Q: The target is a cell entry protein from Actinomycetota, with this sequence: MADWNEHIIDEFRANGGTVTTAGFGRSLVLLHHRGARSGDERVTPLVALRPSGDIWLIAASKAGAPNNPAWFHNLVAHPDVTIETPDDGTIEVRAEVLEGEERDAAWARFTSASEGFREYQKKTSRVIPVVALHRQR

The starting minibinder is: MKKYLVRFTIENKTKDADEPVIADISDESYTAEEAIEAFEEGVEKGKAILTVAFDEEDDADDFAQSFSNALALQYPNVVIVEVEEIEVN

The two are predicted to dock like this:
């Protein structure tokens, strides 16, 4: 397979945050994150919801697979990161893993956006983490 | 050499398909555009099995995340029936 993520990243950057591949439209951010152990930098395209001007939400849904994605563990280890956004360019954010009622409310935003996210939760016993990205500057 | 497969079985709830469109993109010569074309054909016909291969586990991991989110957002009548992540030697 050609590198799927490099294709998405290239299209995002070439088209000002718009990605027609797979119908993402303007739903993506590019998360810059560091390996929890290696320290190596990676860029991962993620669907993000934006409930306010200063907060983006990302969910470690991964189709309901049994394990959390690598980017989630990396953000726990290194929460001060950068995202590339369609409307606001490249910004610095601090990641907060949401818990309890706050996590549940944030997850409901994803399931309200699409029943597909509810289907993912049905496939796994893990509580799908939701991470808030708080704009720093 | 290790390969990491991500396999989606999808169904379009609005279609009454007898046979799935099978898109086995385990050959490294396939492009992202070819994967999308096969997926779109499966959605139109009502059922598809998409298998995609990666050399690196983190790339398979990222694909499973990003592609499933695209499905959830763009195709409200399409559900993932099964997802498998498989390491192959």

A: All structures and binding effects here are computed predictions, not experimental measurements.

Q: What happens when the binder's Asp61 changes to Phe?

A: Asp61, on helix 2, forms a salt bridge with target Lys62, touches Pro69 and hydrogen-bonds to the Ala70 backbone. The variant is predicted to bind far more weakly than the start, which remains the template, meaning the best design so far. No reliable bound structure emerges, perhaps because Phe can replace neither polar interaction.

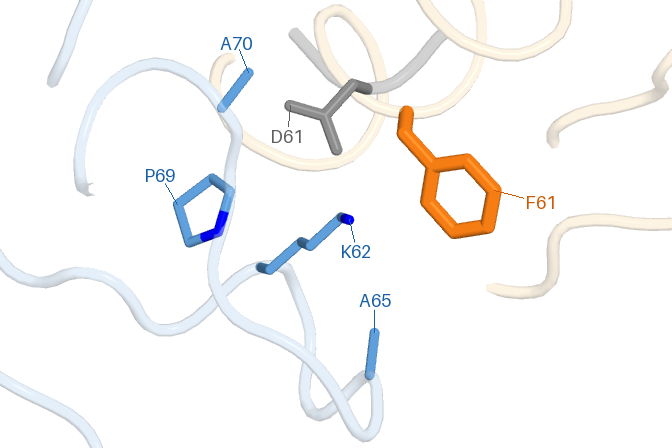
Asp61 to Phe, with the old side chain gray, the new one orange, and target Lys62, Pro69 and Ala70 blue. Here and below, any dashes link polar atoms that lie close in one sampled model; only those that persist from model to model count as bonds in the text.

Q: What about Ser68 to Tyr?

A: Ser68, also on helix 2, nestles against target Ala63 and Tyr120, hydrogen-bonding to the Ala63 backbone and, through its own backbone, to Tyr120. The edit is predicted to diminish binding and is dropped. Tyr touches both neighbors but loses those bonds, suggesting that the ring fits poorly.

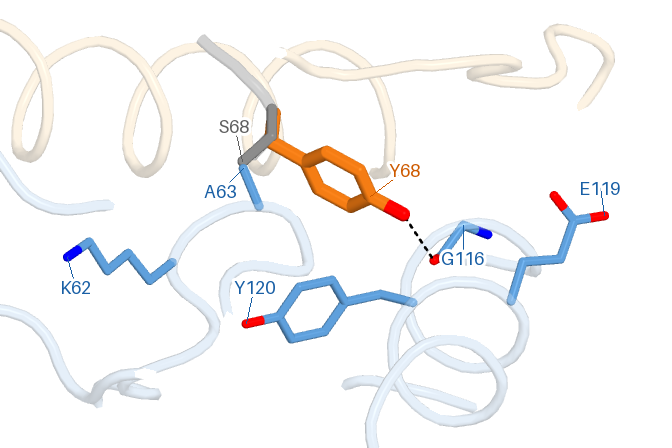
Ser68 to Tyr, beside target Ala63 and Tyr120.

Q: And Ser68 to Leu?

A: This replaces the same serine beside target Ala63 and Tyr120. Binding is predicted to diminish sharply, so the template stands. The binder cannot be placed with confidence, leaving crowding as only a possible explanation.

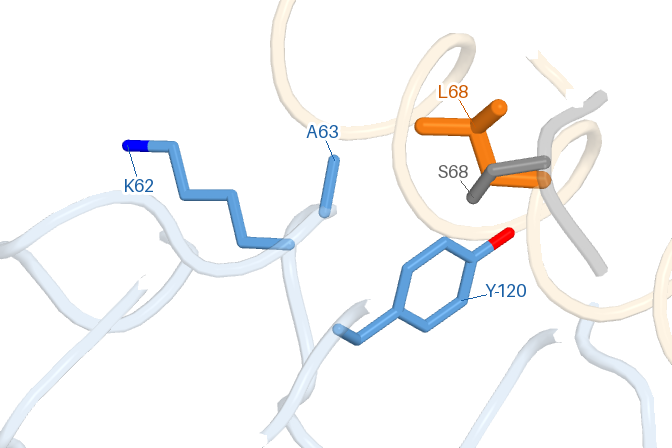
Ser68 to Leu, with target Lys62, Ala63 and Tyr120.

Q: How does Ala70 to Phe fare?

A: The binder's Ala70, on helix 2, rests against target Phe24. This variant is predicted to bind more tightly and becomes the template. Phe keeps that contact and also reaches target Trp4 and Ala22, probably covering a hydrophobic patch that a methyl group leaves exposed.

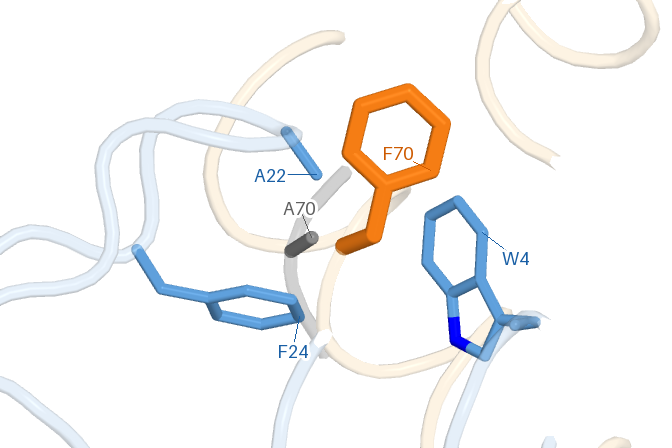
Ala70 to Phe, among target Trp4, Ala22 and Phe24.

Q: What does Ser68 to Leu do on this template?

A: Ser68 still bonds to target Ala63 and Tyr120. The variant is predicted to bind much more weakly and is set aside. Leu touches both, along with target Ser61 and Lys62, but loses the Ala63 bond, while binder Ala64 and Gln65 lose contact with Lys62. Its bulk seems to disturb the neighboring fit.

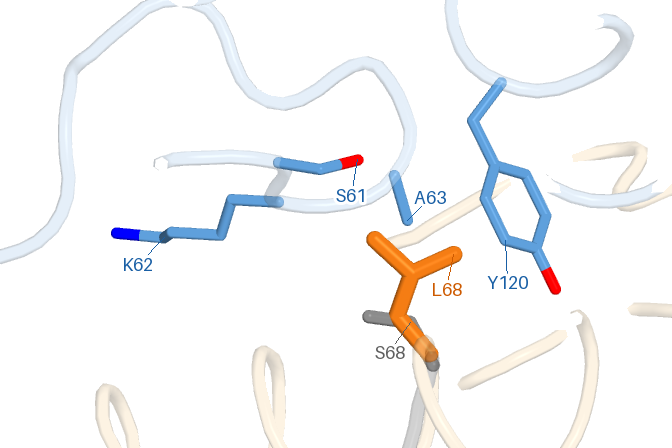
Ser68 to Leu, near target Ser61, Lys62, Ala63 and Tyr120.

Q: What about Phe67 to Tyr together with Ala72 to Ser?

A: Both lie on helix 2. Phe67 touches target Trp4, while Ala72 meets target Gly116, Phe117 and Tyr120 and bonds through its backbone to Ser114. The pair is predicted to diminish binding greatly, and neither edit is kept. Tyr67 leaves Trp4 for target Ala22 and Phe24, and Ser72 loses Gly116 but hydrogen-bonds to Tyr120. Hydroxyls may be costly in these nonpolar surroundings, though neither edit can be singled out.

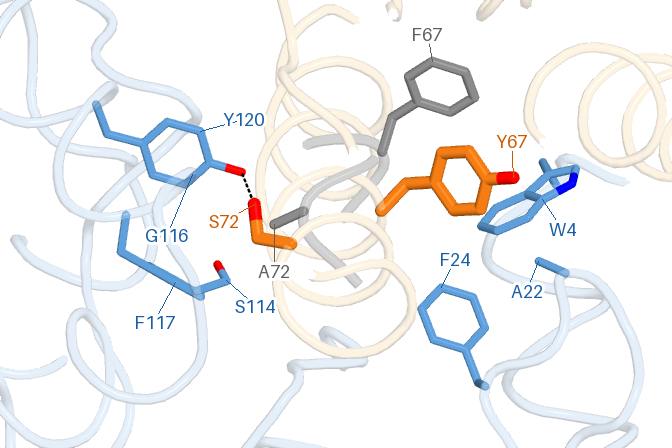
Phe67 to Tyr and Ala72 to Ser, with target Trp4, Phe24, Phe117 and Tyr120.

Q: And Ser68 to Gly?

A: This removes the side chain lying against target Ala63 and Tyr120. Predicted binding is about the same, and the template keeps Ser. Gly retains only the backbone bond to Tyr120, so smallness appears to matter more than the hydroxyl. Size alone, however, does not explain why Leu fares worse than Tyr.

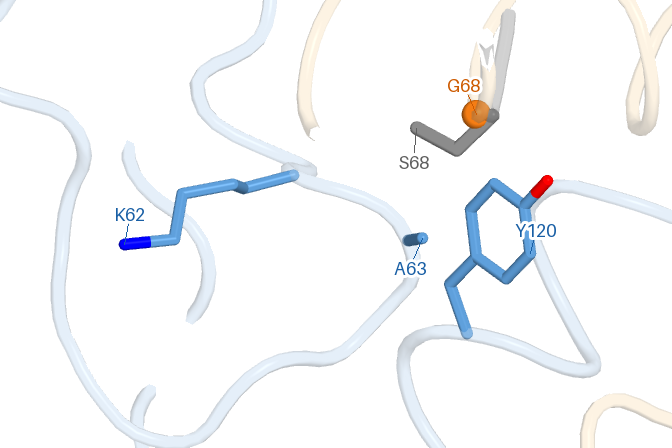
Ser68 to Gly, beside target Lys62, Ala63 and Tyr120.

Q: What comes of Ile25 to Leu with Ile80 to Val?

A: Ile25 sits in a loop without lasting target contact. Ile80, on strand 5, touches target Ala63, Tyr120 and Lys123, and its backbone bonds to Lys123. Together the edits are predicted to boost binding, and both enter the template. Val80 keeps the packing without that bond, Leu25 makes no steady contact, and binder Tyr30 and Ala35 now reach target Met1. These contacts neither clearly explain the gain nor show which edit is responsible.

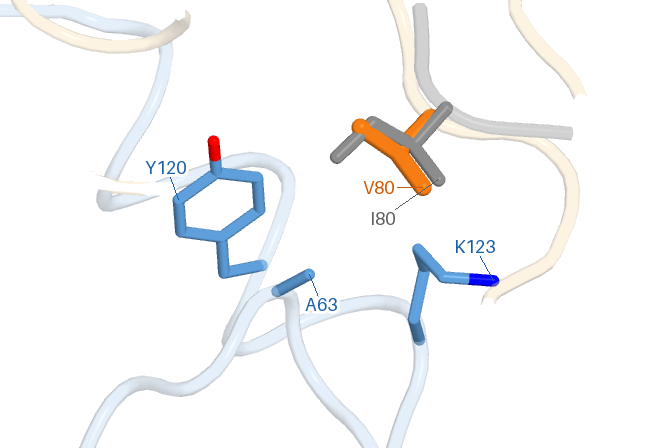
Ile80 to Val, with target Ala63, Tyr120 and Lys123.

Q: How about Ser68 to Gly with Val88 to Glu?

A: Ser68 meets target Ala63 and Tyr120, whereas Val88, on strand 5, has no regular partner on the target. Predicted binding is essentially unchanged, so neither edit is carried forward. Gly again keeps just the backbone bond to Tyr120, and Glu88 finds no partner, consistent with both changes being tolerated.

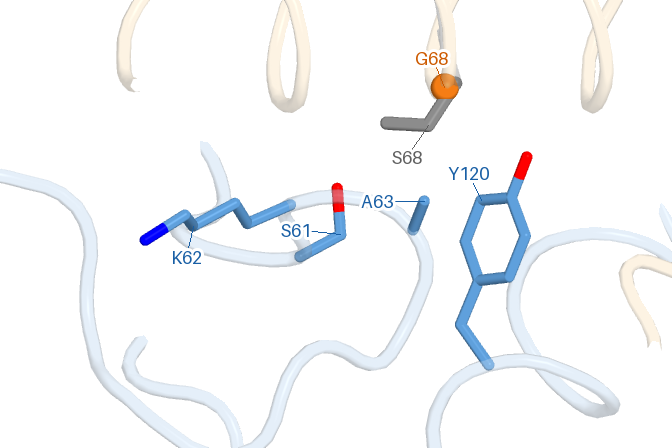
Ser68 to Gly, near target Ser61, Ala63 and Tyr120.

Q: What does Phe54 to Tyr do?

A: Phe54, on strand 4, lies against target Met1 and Ala2. The variant is predicted to bind about as tightly as the template, which stays. Tyr touches target Asp3 instead, and other binder contacts rearrange along the target's N-terminus, apparently an even trade.

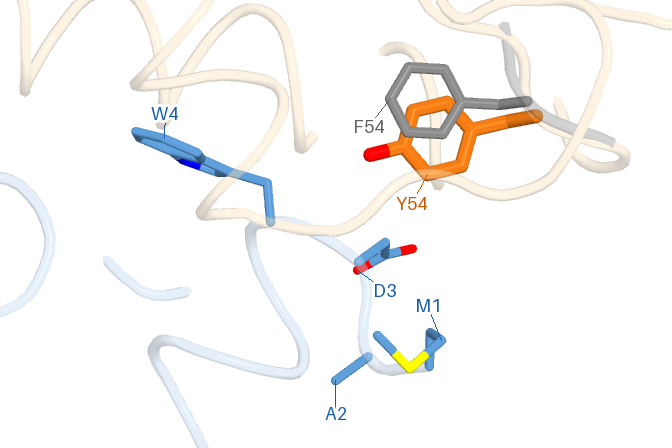
Phe54 to Tyr, alongside target Met1, Ala2, Asp3 and Trp4.

Q: And Asn69 to Val?

A: Asn69, on helix 2, touches target Val47. With Val, the design is predicted to bind more weakly, so Asn remains. Val keeps that contact and adds target Phe117, although some contacts elsewhere disappear. Its beta-branched shape may suit the helix poorly, or the site may prefer a polar group.

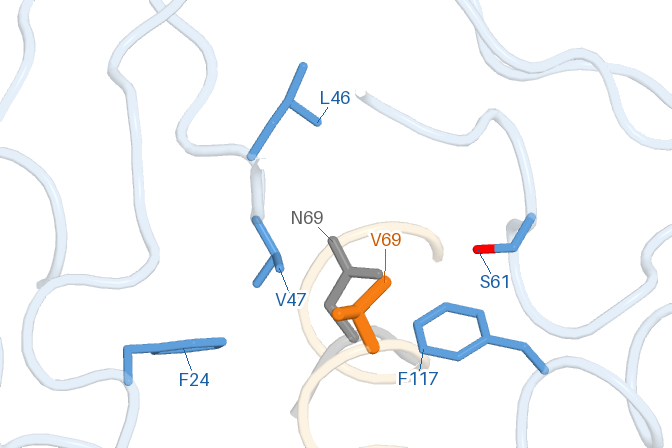
Asn69 to Val, with target Val47, Ser61 and Phe117.

Q: What about Phe54 to Trp plus Phe67 to Leu?

A: Phe54 contacts target Met1 and Ala2, and Phe67 contacts target Trp4. The combination is predicted to diminish binding and is dropped. Trp54 keeps its partners and adds Trp4, which Leu67 only grazes. Losing the ring at position 67 could be the cause, but the edits are not separated here.

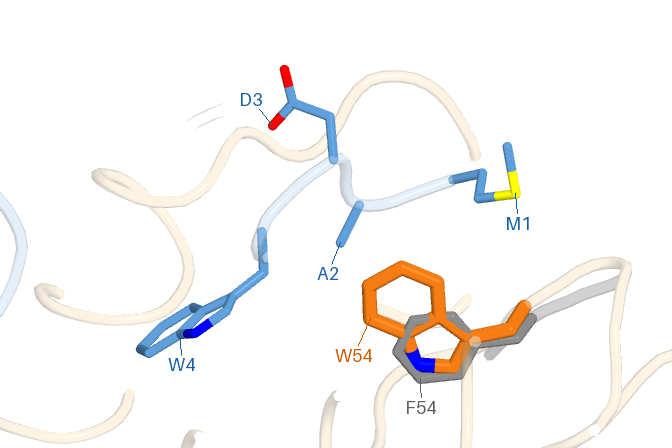
Phe54 to Trp, beside target Met1, Ala2 and Trp4.

Q: How do Gln65 to Phe and Val81 to Gln fare together?

A: Gln65, on helix 2, fits against target Leu46, Lys62 and Trp71, hydrogen-bonding to Ser61, Trp71 and the Ala59 backbone. Val81, on strand 5, bonds through its backbone to target Lys123. This variant is predicted to bind far more weakly, leaving the template as it is. Phe65 adds contact with target Thr44 and Pro69 but forfeits the hydrogen bonds, and Gln81 hardly reaches Lys123. Either loss could contribute.

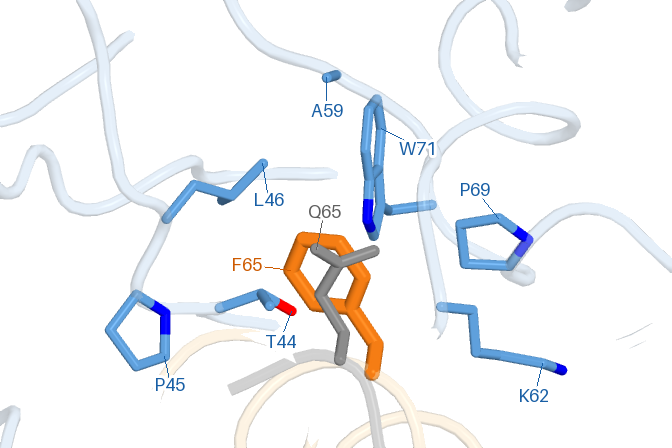
Gln65 to Phe, among target Thr44, Leu46, Ala59, Lys62 and Trp71.

Q: What happens with Ala35 to Ile?

A: Ala35, on helix 1, touches target Met1. The edit is predicted to boost binding and joins the template. Ile instead contacts target Ala2 and Trp4, while backbone hydrogen bonds form from binder Glu28 and Tyr30 to target Met1, and from Tyr30 to target Asp3. The larger hydrophobic side chain may help settle the target's N-terminus into strand-like pairing with the binder.

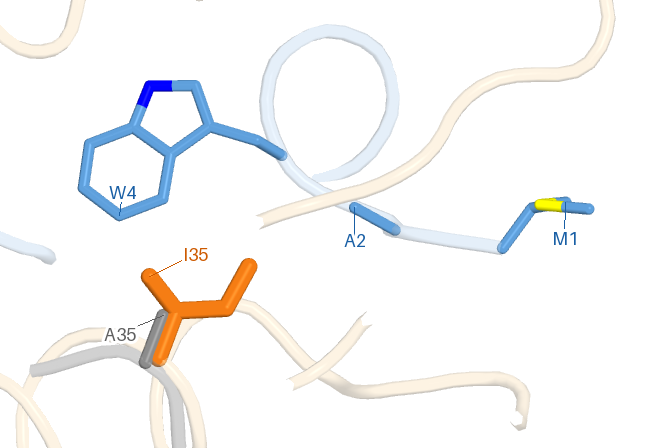
Ala35 to Ile, with target Met1, Ala2 and Trp4.

Q: And Gln65 to Phe alone?

A: Gln65 still hydrogen-bonds to target Ala59, Ser61 and Trp71. Binding is predicted to diminish steeply, so Gln stays. Phe touches target Leu46, Ser61, Lys62, Pro69 and Trp71 but makes none of those bonds. This edit is thus damaging by itself, probably because packing cannot satisfy the polar groups there.

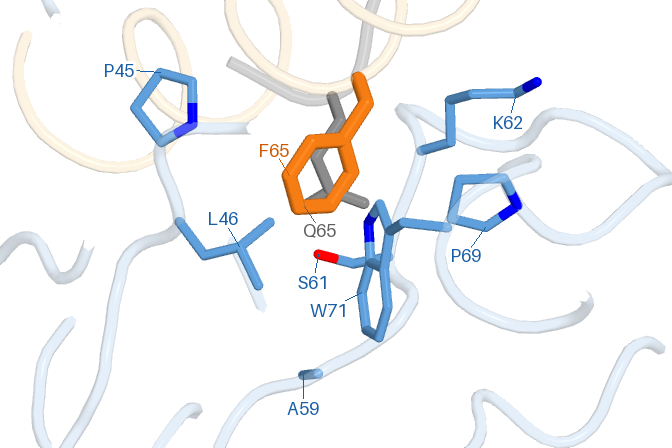
Gln65 to Phe, near target Ala59, Ser61, Lys62 and Trp71.

Q: What about Asn69 to Ser?

A: Asn69 rests on target Val47. Predicted binding holds roughly steady, and the template keeps Asn. Ser preserves the Val47 contact, suggesting that the amide is dispensable and that a small polar residue fits better than Val.

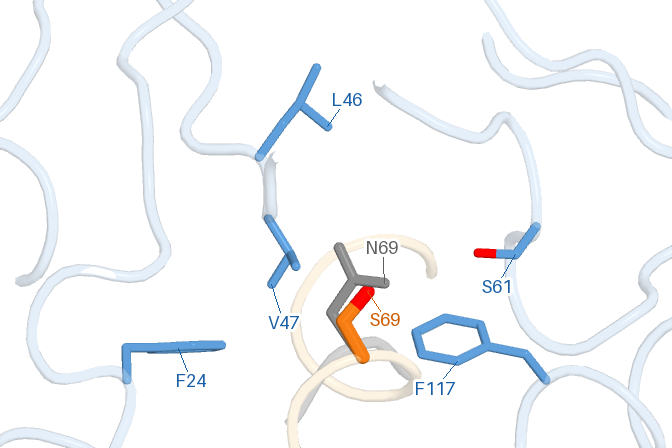
Asn69 to Ser, beside target Val47, Ser61 and Phe117.

Q: Which design ranks best overall?

A: It carries Ile25 to Leu, Ala35 to Ile, Ala70 to Phe and Ile80 to Val. It is predicted to bind far more tightly than the start, with a confidently modelled interface. Its sequence is: MKKYLVRFTIENKTKDADEPVIADLSDESYTAEEIIEAFEEGVEKGKAILTVAFDEEDDADDFAQSFSNFLALQYPNVVVVEVEEIEVN

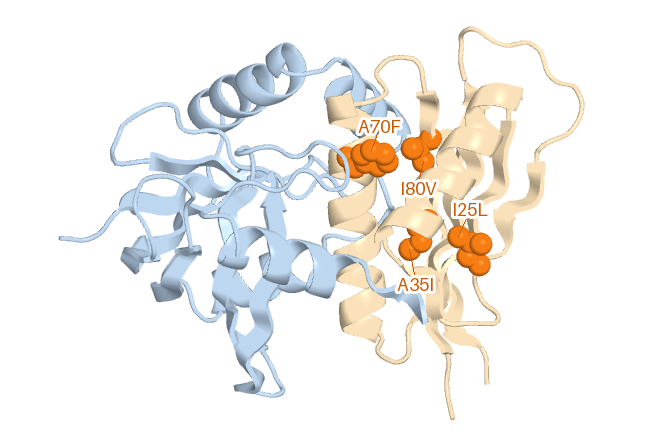
The whole final complex, with the target pale blue, the binder pale orange and side chains that differ from the start as orange spheres.

Q: What does this target want from a binder?

A: The predictions favor an interface carried by binder helix 2, with a hydrophobic part and a polar part. Around target Trp4, Ala22 and Phe24, they favor substantial nonpolar side chains: Phe at binder position 70 and, from helix 1, Ile at 35. Phe67 looks worth keeping, and Leu25 with Val80 is favored, though that evidence comes only from paired edits.

In the polar part, they favor binder Gln65 for its hydrogen bonds and Asp61 opposite target Lys62. Binder position 68 suits a tiny residue, Ser or Gly, and position 69 accepts Asn or Ser. The changes to avoid are Phe at 61 or 65, Leu or Tyr at 68, Val at 69, and Tyr67 combined with Ser72. Extra packing is not predicted to make up for lost hydrogen bonds at 65 or a poor fit at 68.